# Side-chain swaps in an antibody against cytochrome c

The target is cytochrome c from *Cohaesibacter*.

Target sequence: MPLKRSIFFALCLTLSGAALAHQSVKNPAVKARMDGMVTINAAMKNLAQMAKGAAPYQQTTTDSAFKAIIEQSSKVPELFRSRQDDPVSEALPAIWSDFDVFSNKAKALQQAAEKASSAVTDQASLRSAMRAIGVTCKACHDSYRK

Starting antibody Fv, numbered sequentially along each chain: VH: QVQLQQSGPGLVKPSGTLSLTCAVSGASIAYIYPWSWVRQSPGRGLEWIGGINFIEDTYYSPSLKSRVTMSVDQPKNQFSLHLTSVTAADTAVYYCARVGRRSSYWGQGTLVTVSS VL: DIQLTQSPSSLSVSVGDRVTITCRASQANSKYFAWYQQKPGKAPKLLLYAASNLQSGVPSRFSGSGSGTDFTLTISSLQPEDFATYYCQHHDDKWFFGGGTKVEIK

Predicted complex (target, then binder):
């Protein structure tokens, strides 16, 4: 049984599990979904490090991270439209049986990141924004991840 | 599989500080769901003490807030509880836990006795 | 903050009985509402999540219902291994527990 040392790392490993299926993958939607989630996760980690004071606050890094989250979250409904079955994936089938609700939760992440991008100017406002973004992350994970 | 392993002394003197550590394996301490401490006095119900989230915000029970601190040691993948100015009323089994909507992970429990 | 009023505080029952435990919340989101079973010397064990969903490995004699603020745990036919203490929980950012219901053999 694979070791679940980190949800963020397990998510990346889960996406990479599709690449372990032999020869090159010919499904660009699966690859684009994997790349998008990796990008969101990396941006969230950068923001969290600044929010908790583990890295100094930098406005340019913050703006770039929110831009990445906004761009990738806006693509999530289309990236997940095609139903994919992957034995290492932690995605639940409920994504496709309840796709409109899934899409709205992705849109909520996009909207939270857009609001944060216009409002965040320091560590304190970043912490406040990360609480709001965290709510949207939990809402999706509650219903659509194992 | 996520596992929570507790450590810390089981005997604390009155007016001292209760200190416990929870080592996490199978998941990162930076996980989106908060990590919590819960206690249960002998023959009594469960009492949430507090939690610490992925950006190290802390949420504490109002009745304990003035005496509680929690912290994360991310390199060691651990989180800790400190409860100051303890009395016999703080004698309890202490649990660390992480609860998501579909999952619940608990440490093994540590009986902490406050006694001279 | 959320208050959970769990009733009854104890039950004296026989194997085969239907057991009903209630939990009234001052406010609640049912997707964060859970039921736990706890036996002496053990950590609480998750029985039901999101008010009515059975956790993997929990027998089908356990069921949950409720939305809004009134929640119920039912054991349709009590078995010897079900003598335990049961807790309701609301677990958003802050956690709140009911006072517990001790189910004892009559």
């Amino acid at each position: 049984m694979p070791l679940k040392r980190s949800i963020f790392f397990a998510l990346c490993l889960t996406l990479s599990g599709a690449a372990l299926a032999h020869q090159s993958v010919k499904n660009p939607a699966v690859k684009a979904r994997m790349d998008g989630m990796v990008t969101i996760n990396a941006a969230m980690k950068n923001l969290a490090q600044m929010a908790k004071g583990a890295a100094p606050y930098q406005q340019t890094t913050t703006d770039s991270a929110f831009k990445a989250i906004i761009e990738q979250s806006s693509k999530v409904p289309e990236l997940f439209r095609s139903r994919q079955d992957d034995p290492v994936s932690e995605a639940l089938p409920a994504i496709w049986s309840d796709f409109d609700v899934f899409s709205n939760k992705a849109k909520a992440l996009q909207q939270a990141a857009e609001k944060a991008s216009s409002a965040v100017t320091d560590q304190a406002s970043l912490r406040s924004a990360m609480r709001a973004i965290g709510v949207t992350c939990k809402a999706c994970h509650d219903s659509y991840r194992k | 599989q996520v596992q929570l392993q507790q450590s810390g002394p089981g005997l604390v003197k009155p007016s001292g500080t209760l200190s416990l550590t929870c080592a996490v394996s199978g998941a990162s301490i930076a996980y989106i769901y908060p990590w919590s401490w819960v206690r249960q006095s002998p023959g009594r119900g469960l009492e949430w003490i507090g939690g610490i989230n992925f950006i190290e915000d802390t949420y504490y029970s109002p009745s304990l807030k003035s005496r509680v601190t929690m912290s994360v040691d991310q390199p060691k993948n651990q989180f800790s509880l400190h409860l100051t100015s303890v009395t016999a009323a703080d004698t309890a089994v202490y649990y660390c836990a992480r609860v998501g909507r579909r999952s619940s992970y608990w440490g093994q429990g540590t009986l902490v006795t406050v006694s001279s | 903050d959320i208050q959970l009023t769990q009733s009854p505080s104890s039950l004296s029952v026989s194997v085969g009985d239907r057991v009903t435990i209630t939990c009234r919340a001052s406010q609640a989101n049912s997707k964060y509402f859970a039921w736990y079973q706890q036996k002496p010397g053990k950590a609480p064990k998750l029985l039901l999540y999101a008010a009515s969903n059975l956790q993997s490995g929990v027998p089908s004699r356990f069921s949950g219902s409720g939305s809004g603020t009134d929640f119920t745990l039912t054991i349709s036919s009590l078995q010897p291994e079900d003598f335990a203490t049961y807790y309701c929980q609301h677990h958003d950012d802050k956690w709140f527990f009911g006072g517990g219901t001790k189910v004892e053999i009559k």

All structures and binding effects described here were computed, and none has been tested by experiment.

## 1. Heavy-chain I55T and E56D

The first mutant changed neighboring residues in CDR-H2 of the starting design, which served as the reference. Heavy-chain I55 lay against target A48, A51, R127 and M130 and formed a backbone hydrogen bond to R127, while heavy-chain E56 touched target K52.

The predicted effect was negative, and the mutant could not be placed reliably on the target. Threonine offers less nonpolar surface than isoleucine, and aspartate has a shorter reach than glutamate. Either swap could have been responsible.

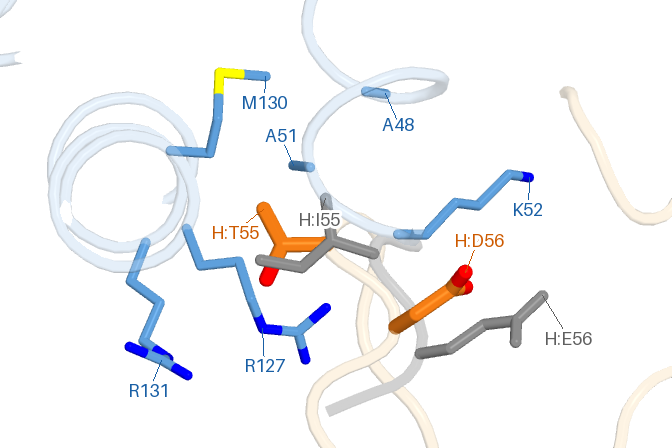
Heavy-chain I55T and E56D are overlaid on the reference pose near target A48, A51, K52, R127 and M130, with old side chains gray, new ones orange and target residues blue. Here and below, any dashes link polar atoms that lie close in one sampled model; the text counts only contacts that most of the models share.

## 2. Heavy-chain R101V

In CDR-H3, heavy-chain R101 rested against target D142 and donated a hydrogen bond to its backbone.

Valine had a strongly positive predicted effect, and this mutant became the reference. V101 still touched D142 without the hydrogen bond, while heavy-chain I55 lost its packing against target R127. These contacts alone did not explain the gain. A compact side chain may have fitted more easily than a long, flexible one.

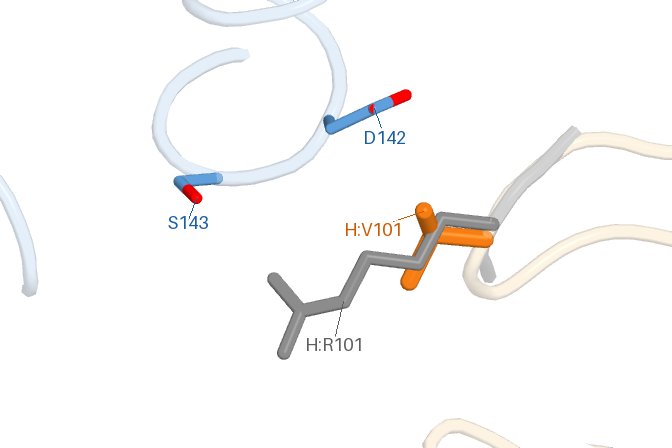
Heavy-chain R101V is shown beside target D142 and S143.

## 3. Heavy-chain Y33Q and R102Y

Heavy-chain Y33, in CDR-H1, packed against target K138 and D142 and hydrogen-bonded to both the side chain and backbone of D142. Heavy-chain R102, in CDR-H3, bonded to the backbone of target D142 and R145.

Together the swaps had a strongly negative predicted effect, leaving no dependable pose. Losing both an aromatic ring and arginine's hydrogen-bond donors probably disrupted the network around D142, although their contributions could not be separated.

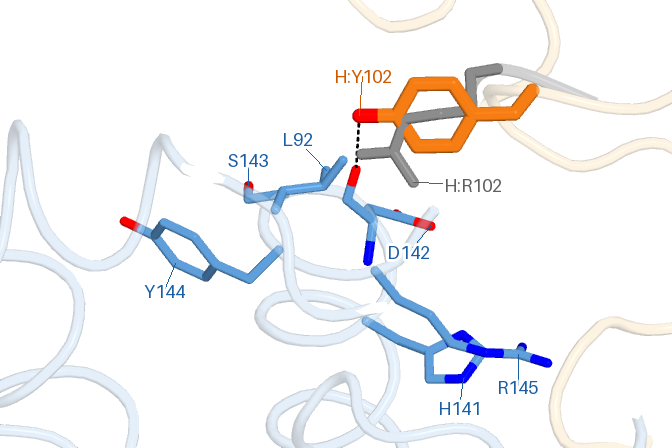
Heavy-chain R102Y is shown with target L92 and the stretch from H141 to R145.

## 4. Heavy-chain I55E

This swap changed heavy-chain I55 alone. In the reference it contacted target A48 and M130 and kept its backbone hydrogen bond to R127.

The predicted effect was strongly negative, and the binding position became uncertain. Although target R127 was nearby, the isoleucine had covered a largely nonpolar patch, where burying a carboxylate would probably be costly. The first mutant, with polar threonine here, was consistent with that reading.

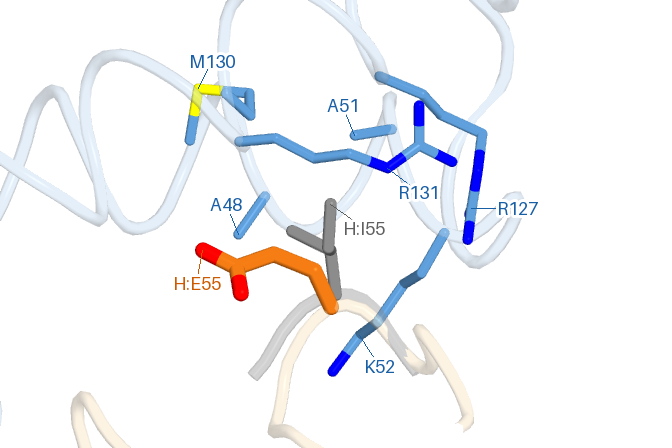
Heavy-chain I55E is overlaid on the reference pose among target A48, A51, K52, R127, M130 and R131.

## 5. Heavy-chain V101F

Phenylalanine replaced the heavy-chain valine that sat against target D142.

The larger residue had a negative predicted effect. F101 still touched D142, but the antibody shifted and light-chain Y32 lost its hydrogen bond to that aspartate. Since valine had outperformed both arginine and phenylalanine, small size seemed to matter more here than hydrophobicity alone.

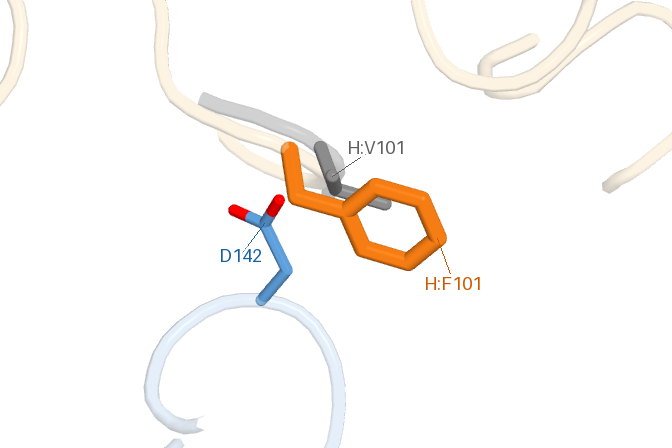
Heavy-chain V101F is shown next to target D142.

## 6. Heavy-chain E56F

In the reference, heavy-chain E56 both packed against target K52 and formed a salt bridge with it.

For phenylalanine, the predicted effect was negative. The ring maintained contact with K52, and heavy-chain I55 regained its packing against target R127, but the salt bridge was gone. Nonpolar contact with the lysine apparently could not replace charge pairing.

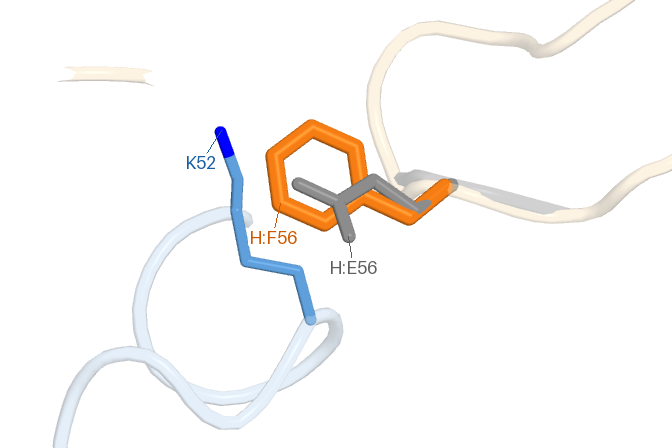
Heavy-chain E56F is shown facing target K52.

## 7. Heavy-chain N53D and G100E

These swaps introduced acidic residues into CDR-H2 and CDR-H3. Neither heavy-chain N53 nor G100 had a persistent contact with the target.

The predicted effect was positive, so both swaps joined R101V in the reference. The new residues made no persistent contacts either. However, heavy-chain I32 gained packing against target K138, and heavy-chain R102 gained packing and a backbone hydrogen bond at target S143. The pair may have adjusted the loops or complemented the target's basic surface, but neither swap could be credited individually.

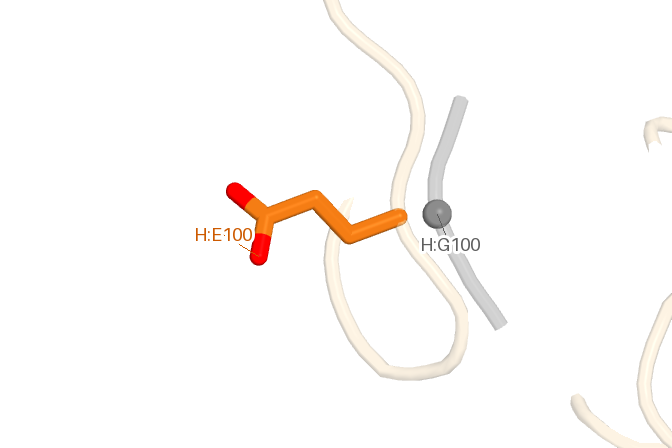
Heavy-chain G100E is shown with no target residue close enough to be drawn.

## 8. Heavy-chain I32F

Heavy-chain I32, in CDR-H1, lay against C137 and K138 on a target helix.

Enlarging it to phenylalanine gave a negative predicted effect. F32 retained those contacts and reached target H141, while light-chain D92 gained a salt bridge with K138. Yet the pose moved, separating heavy-chain F54 from target G134 and heavy-chain R102 from target S143. The ring probably needed more room than was available, so its new contacts came at the expense of established ones.

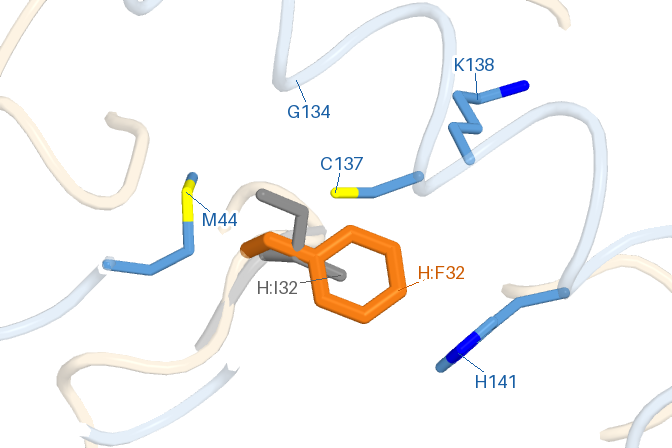
Heavy-chain I32F is shown among target M44, G134, C137, K138 and H141.

## 9. Heavy-chain I32T

The same isoleucine, packed against target C137 and K138, was next exchanged for the smaller, more polar threonine.

This time the predicted effect was strongly negative. T32 held no lasting contact, and the antibody changed position. Heavy-chain Y33 lost a hydrogen bond to target D142, and heavy-chain R102 no longer packed against S143. Taken with I32F, this suggested that a medium-sized nonpolar side chain here helped keep the surrounding interface aligned.

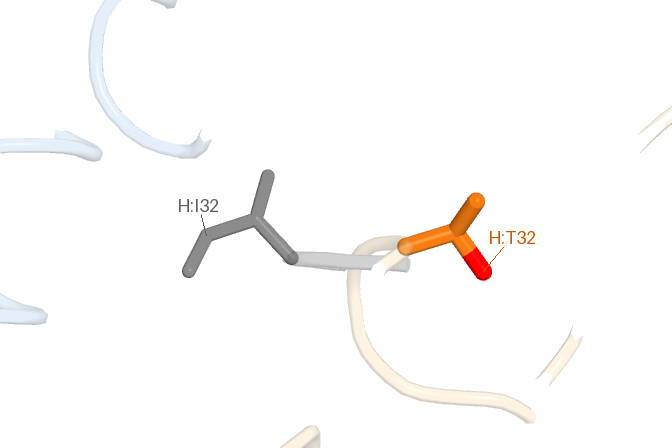
Heavy-chain I32T is shown with the reference binder overlaid on the new pose and no target residue close enough to be drawn.

## 10. Heavy-chain D57Y

Heavy-chain D57, in CDR-H2, formed salt bridges with target R127 and R131.

The predicted effect of tyrosine was essentially neutral, and the reference kept its aspartate. Y57 gave up the salt bridges and packed against R131. Aromatic rings can associate favorably with arginine, which may have offset the lost charge pairing.

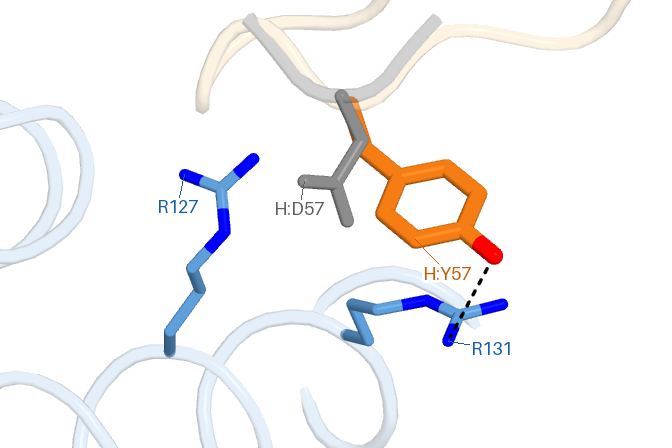
Heavy-chain D57Y is shown beside target R127 and R131.

## 11. Heavy-chain R102I

By this stage, heavy-chain R102 touched target L92 and S143 and hydrogen-bonded to the backbone of D142 and S143.

Isoleucine produced a negative predicted effect. It retained only the packing against S143, and heavy-chain F54 lost contact with target G134. Light-chain K31 gained packing and a salt bridge at D142, but this did not compensate. Arginine's reach and its ability to donate hydrogen bonds to backbone carbonyls probably suited this end of the target helix.

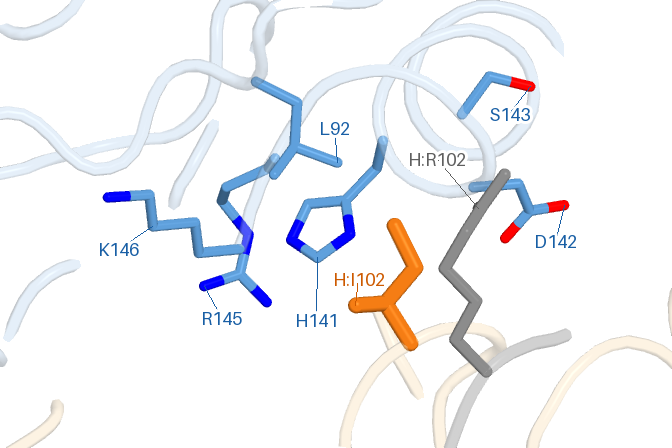
Heavy-chain R102I is shown near target L92, D142, S143, R145 and K146.

## 12. Light-chain Y32V

Light-chain Y32, in CDR-L1, packed against target D142 and formed a hydrogen bond with it.

With valine, the predicted effect was strongly negative. V32 made no sustained contact and the pose shifted. Heavy-chain I32 came away from target C137, while heavy-chain R102 lost its backbone bonds to D142 and S143. Tyrosine's long ring and terminal hydroxyl thus appeared to support heavy-chain contacts as well as its own.

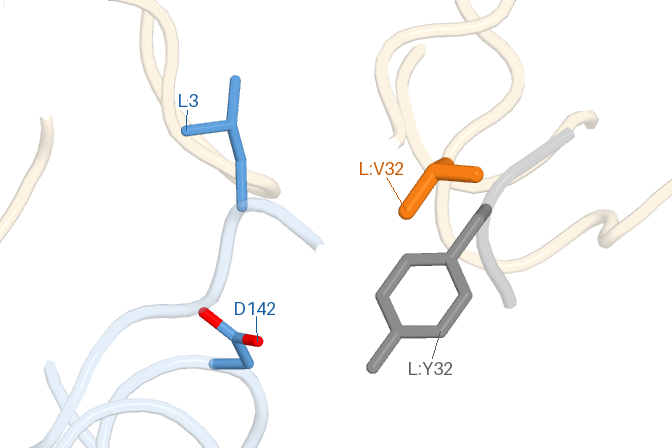
Light-chain Y32V is shown with target L3 and D142.

## 13. Light-chain Y32E

Glutamate was then tried in place of the same tyrosine, the light-chain hydrogen-bond partner of target D142.

Its predicted effect was negative. E32 did not engage the target steadily, and packing was lost between heavy-chain I32 and target C137 and between heavy-chain R102 and target S143. Repulsion from D142 may have contributed, but uncharged valine had fared even worse. The likelier shared cause was the loss of tyrosine's packing and hydrogen bond.

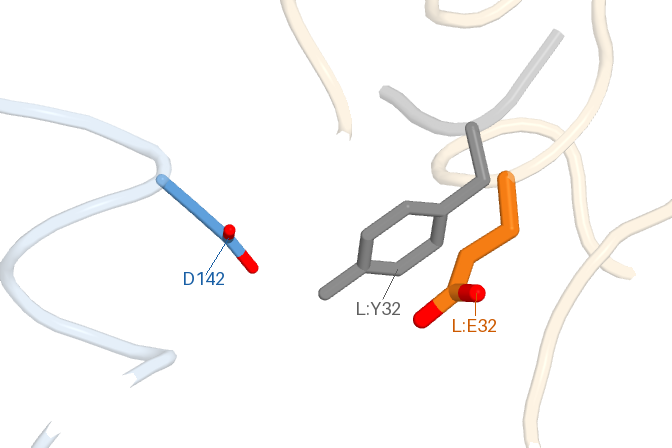
Light-chain Y32E is shown near target D142.

## 14. Heavy-chain E56I and R102Y

This mutant altered heavy-chain E56, which packed against and paired with target K52, and heavy-chain R102, which touched L92 and S143 and bonded to the backbone of D142 and S143.

The combination had a strongly negative predicted effect and yielded no trustworthy pose. The result agreed with the setbacks from E56F and R102I, suggesting that both charged residues were useful. It did not establish which swap cost more, and R102Y was never tested alone.

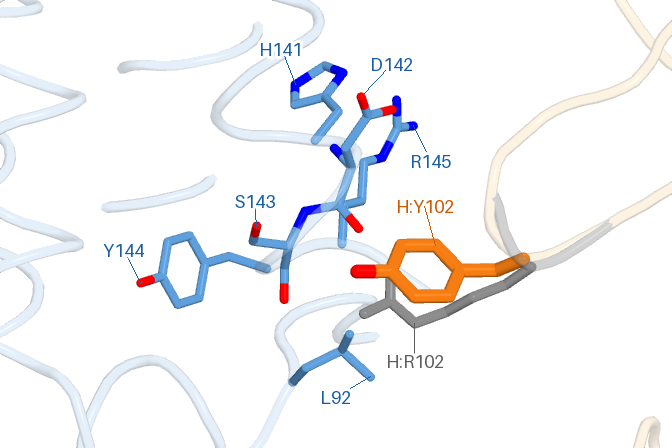
Heavy-chain R102Y is overlaid on the reference pose near target L92 and H141 through R145.

## 15. Heavy-chain A30F

Heavy-chain A30, a small CDR-H1 residue, had no regular contact with the target.

Phenylalanine brought a positive predicted effect and was carried into the reference. F30 lay against target M44, K45 and A48, while heavy-chain F54 relinquished its contact with A48. The ring probably covered a nonpolar surface that alanine could not reach, including the hydrocarbon portion of K45. Unlike I32F, this swap added bulk where the antibody had made no steady contact.

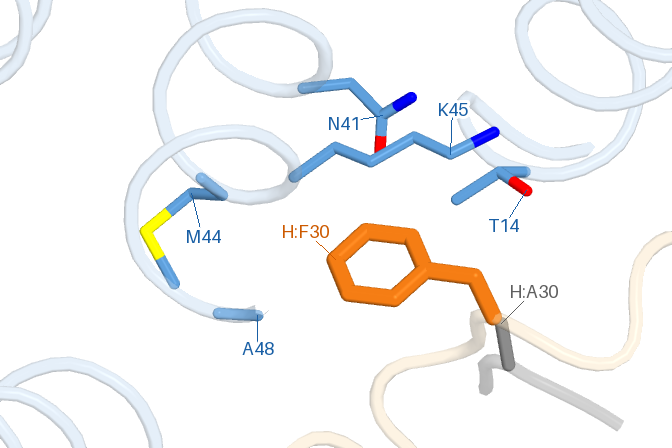
Heavy-chain A30F is shown with target T14, N41, M44, K45 and A48.

## 16. Heavy-chain Y31K

The adjacent heavy-chain Y31 formed a hydrogen bond with R145 in a target loop.

The predicted effect of lysine was about neutral, so the reference remained unchanged. K31 lost that bond and only grazed target L13. The hydrogen bond to R145 therefore appeared to contribute little.

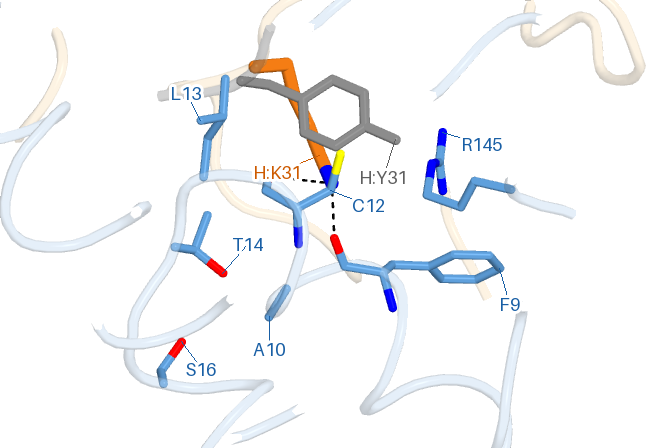
Heavy-chain Y31K is shown near target L13, T14, S16 and R145.

## What the predictions favor

The best design was mutant 15, carrying heavy-chain A30F, N53D, G100E and R101V. Its predicted binding was far better than that of the starting antibody, and its interface was modeled with confidence.

Final sequence: VH: QVQLQQSGPGLVKPSGTLSLTCAVSGASIFYIYPWSWVRQSPGRGLEWIGGIDFIEDTYYSPSLKSRVTMSVDQPKNQFSLHLTSVTAADTAVYYCARVEVRSSYWGQGTLVTVSS VL: DIQLTQSPSSLSVSVGDRVTITCRASQANSKYFAWYQQKPGKAPKLLLYAASNLQSGVPSRFSGSGSGTDFTLTISSLQPEDFATYYCQHHDDKWFFGGGTKVEIK

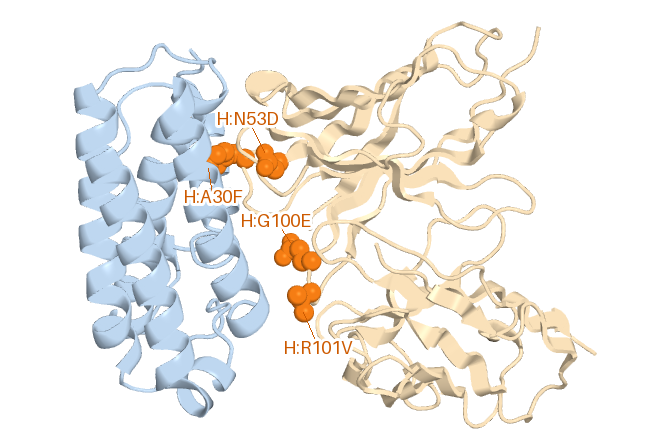
The final complex is shown with the target pale blue, the antibody pale orange and side chains that differ from the start as orange spheres.

On the target's helical face, the predictions favored nonpolar side chains matched to the available space. Heavy-chain F30 covered M44, K45 and A48, and F54 covered M44, M130 and G134. Heavy-chain I55 met A48, A51 and M130, while I32 fitted against G134, C137 and K138.

Around target D142, they favored hydrogen-bond donors: tyrosines at heavy-chain 33 and light-chain 32, and arginine at heavy-chain 102 to reach the backbone. Compact valine was preferred beside them at heavy-chain 101. The evidence for Y33 was less direct, because it was changed only in a double mutant.

Near the target's basic residues, heavy-chain E56 was favored as the partner of K52. Heavy-chain D53 and E100 helped as a pair, and E100 formed a salt bridge with R145 in the final model. Heavy-chain positions 31 and 57 tolerated the alternatives tried.

The predictions argued against charge at heavy-chain 55, large side chains at heavy-chain 101, a bulkier or smaller polar residue at heavy-chain 32, and removing the groups that bonded to target K52 through heavy-chain E56 or to D142 through heavy-chain R102 and light-chain Y32.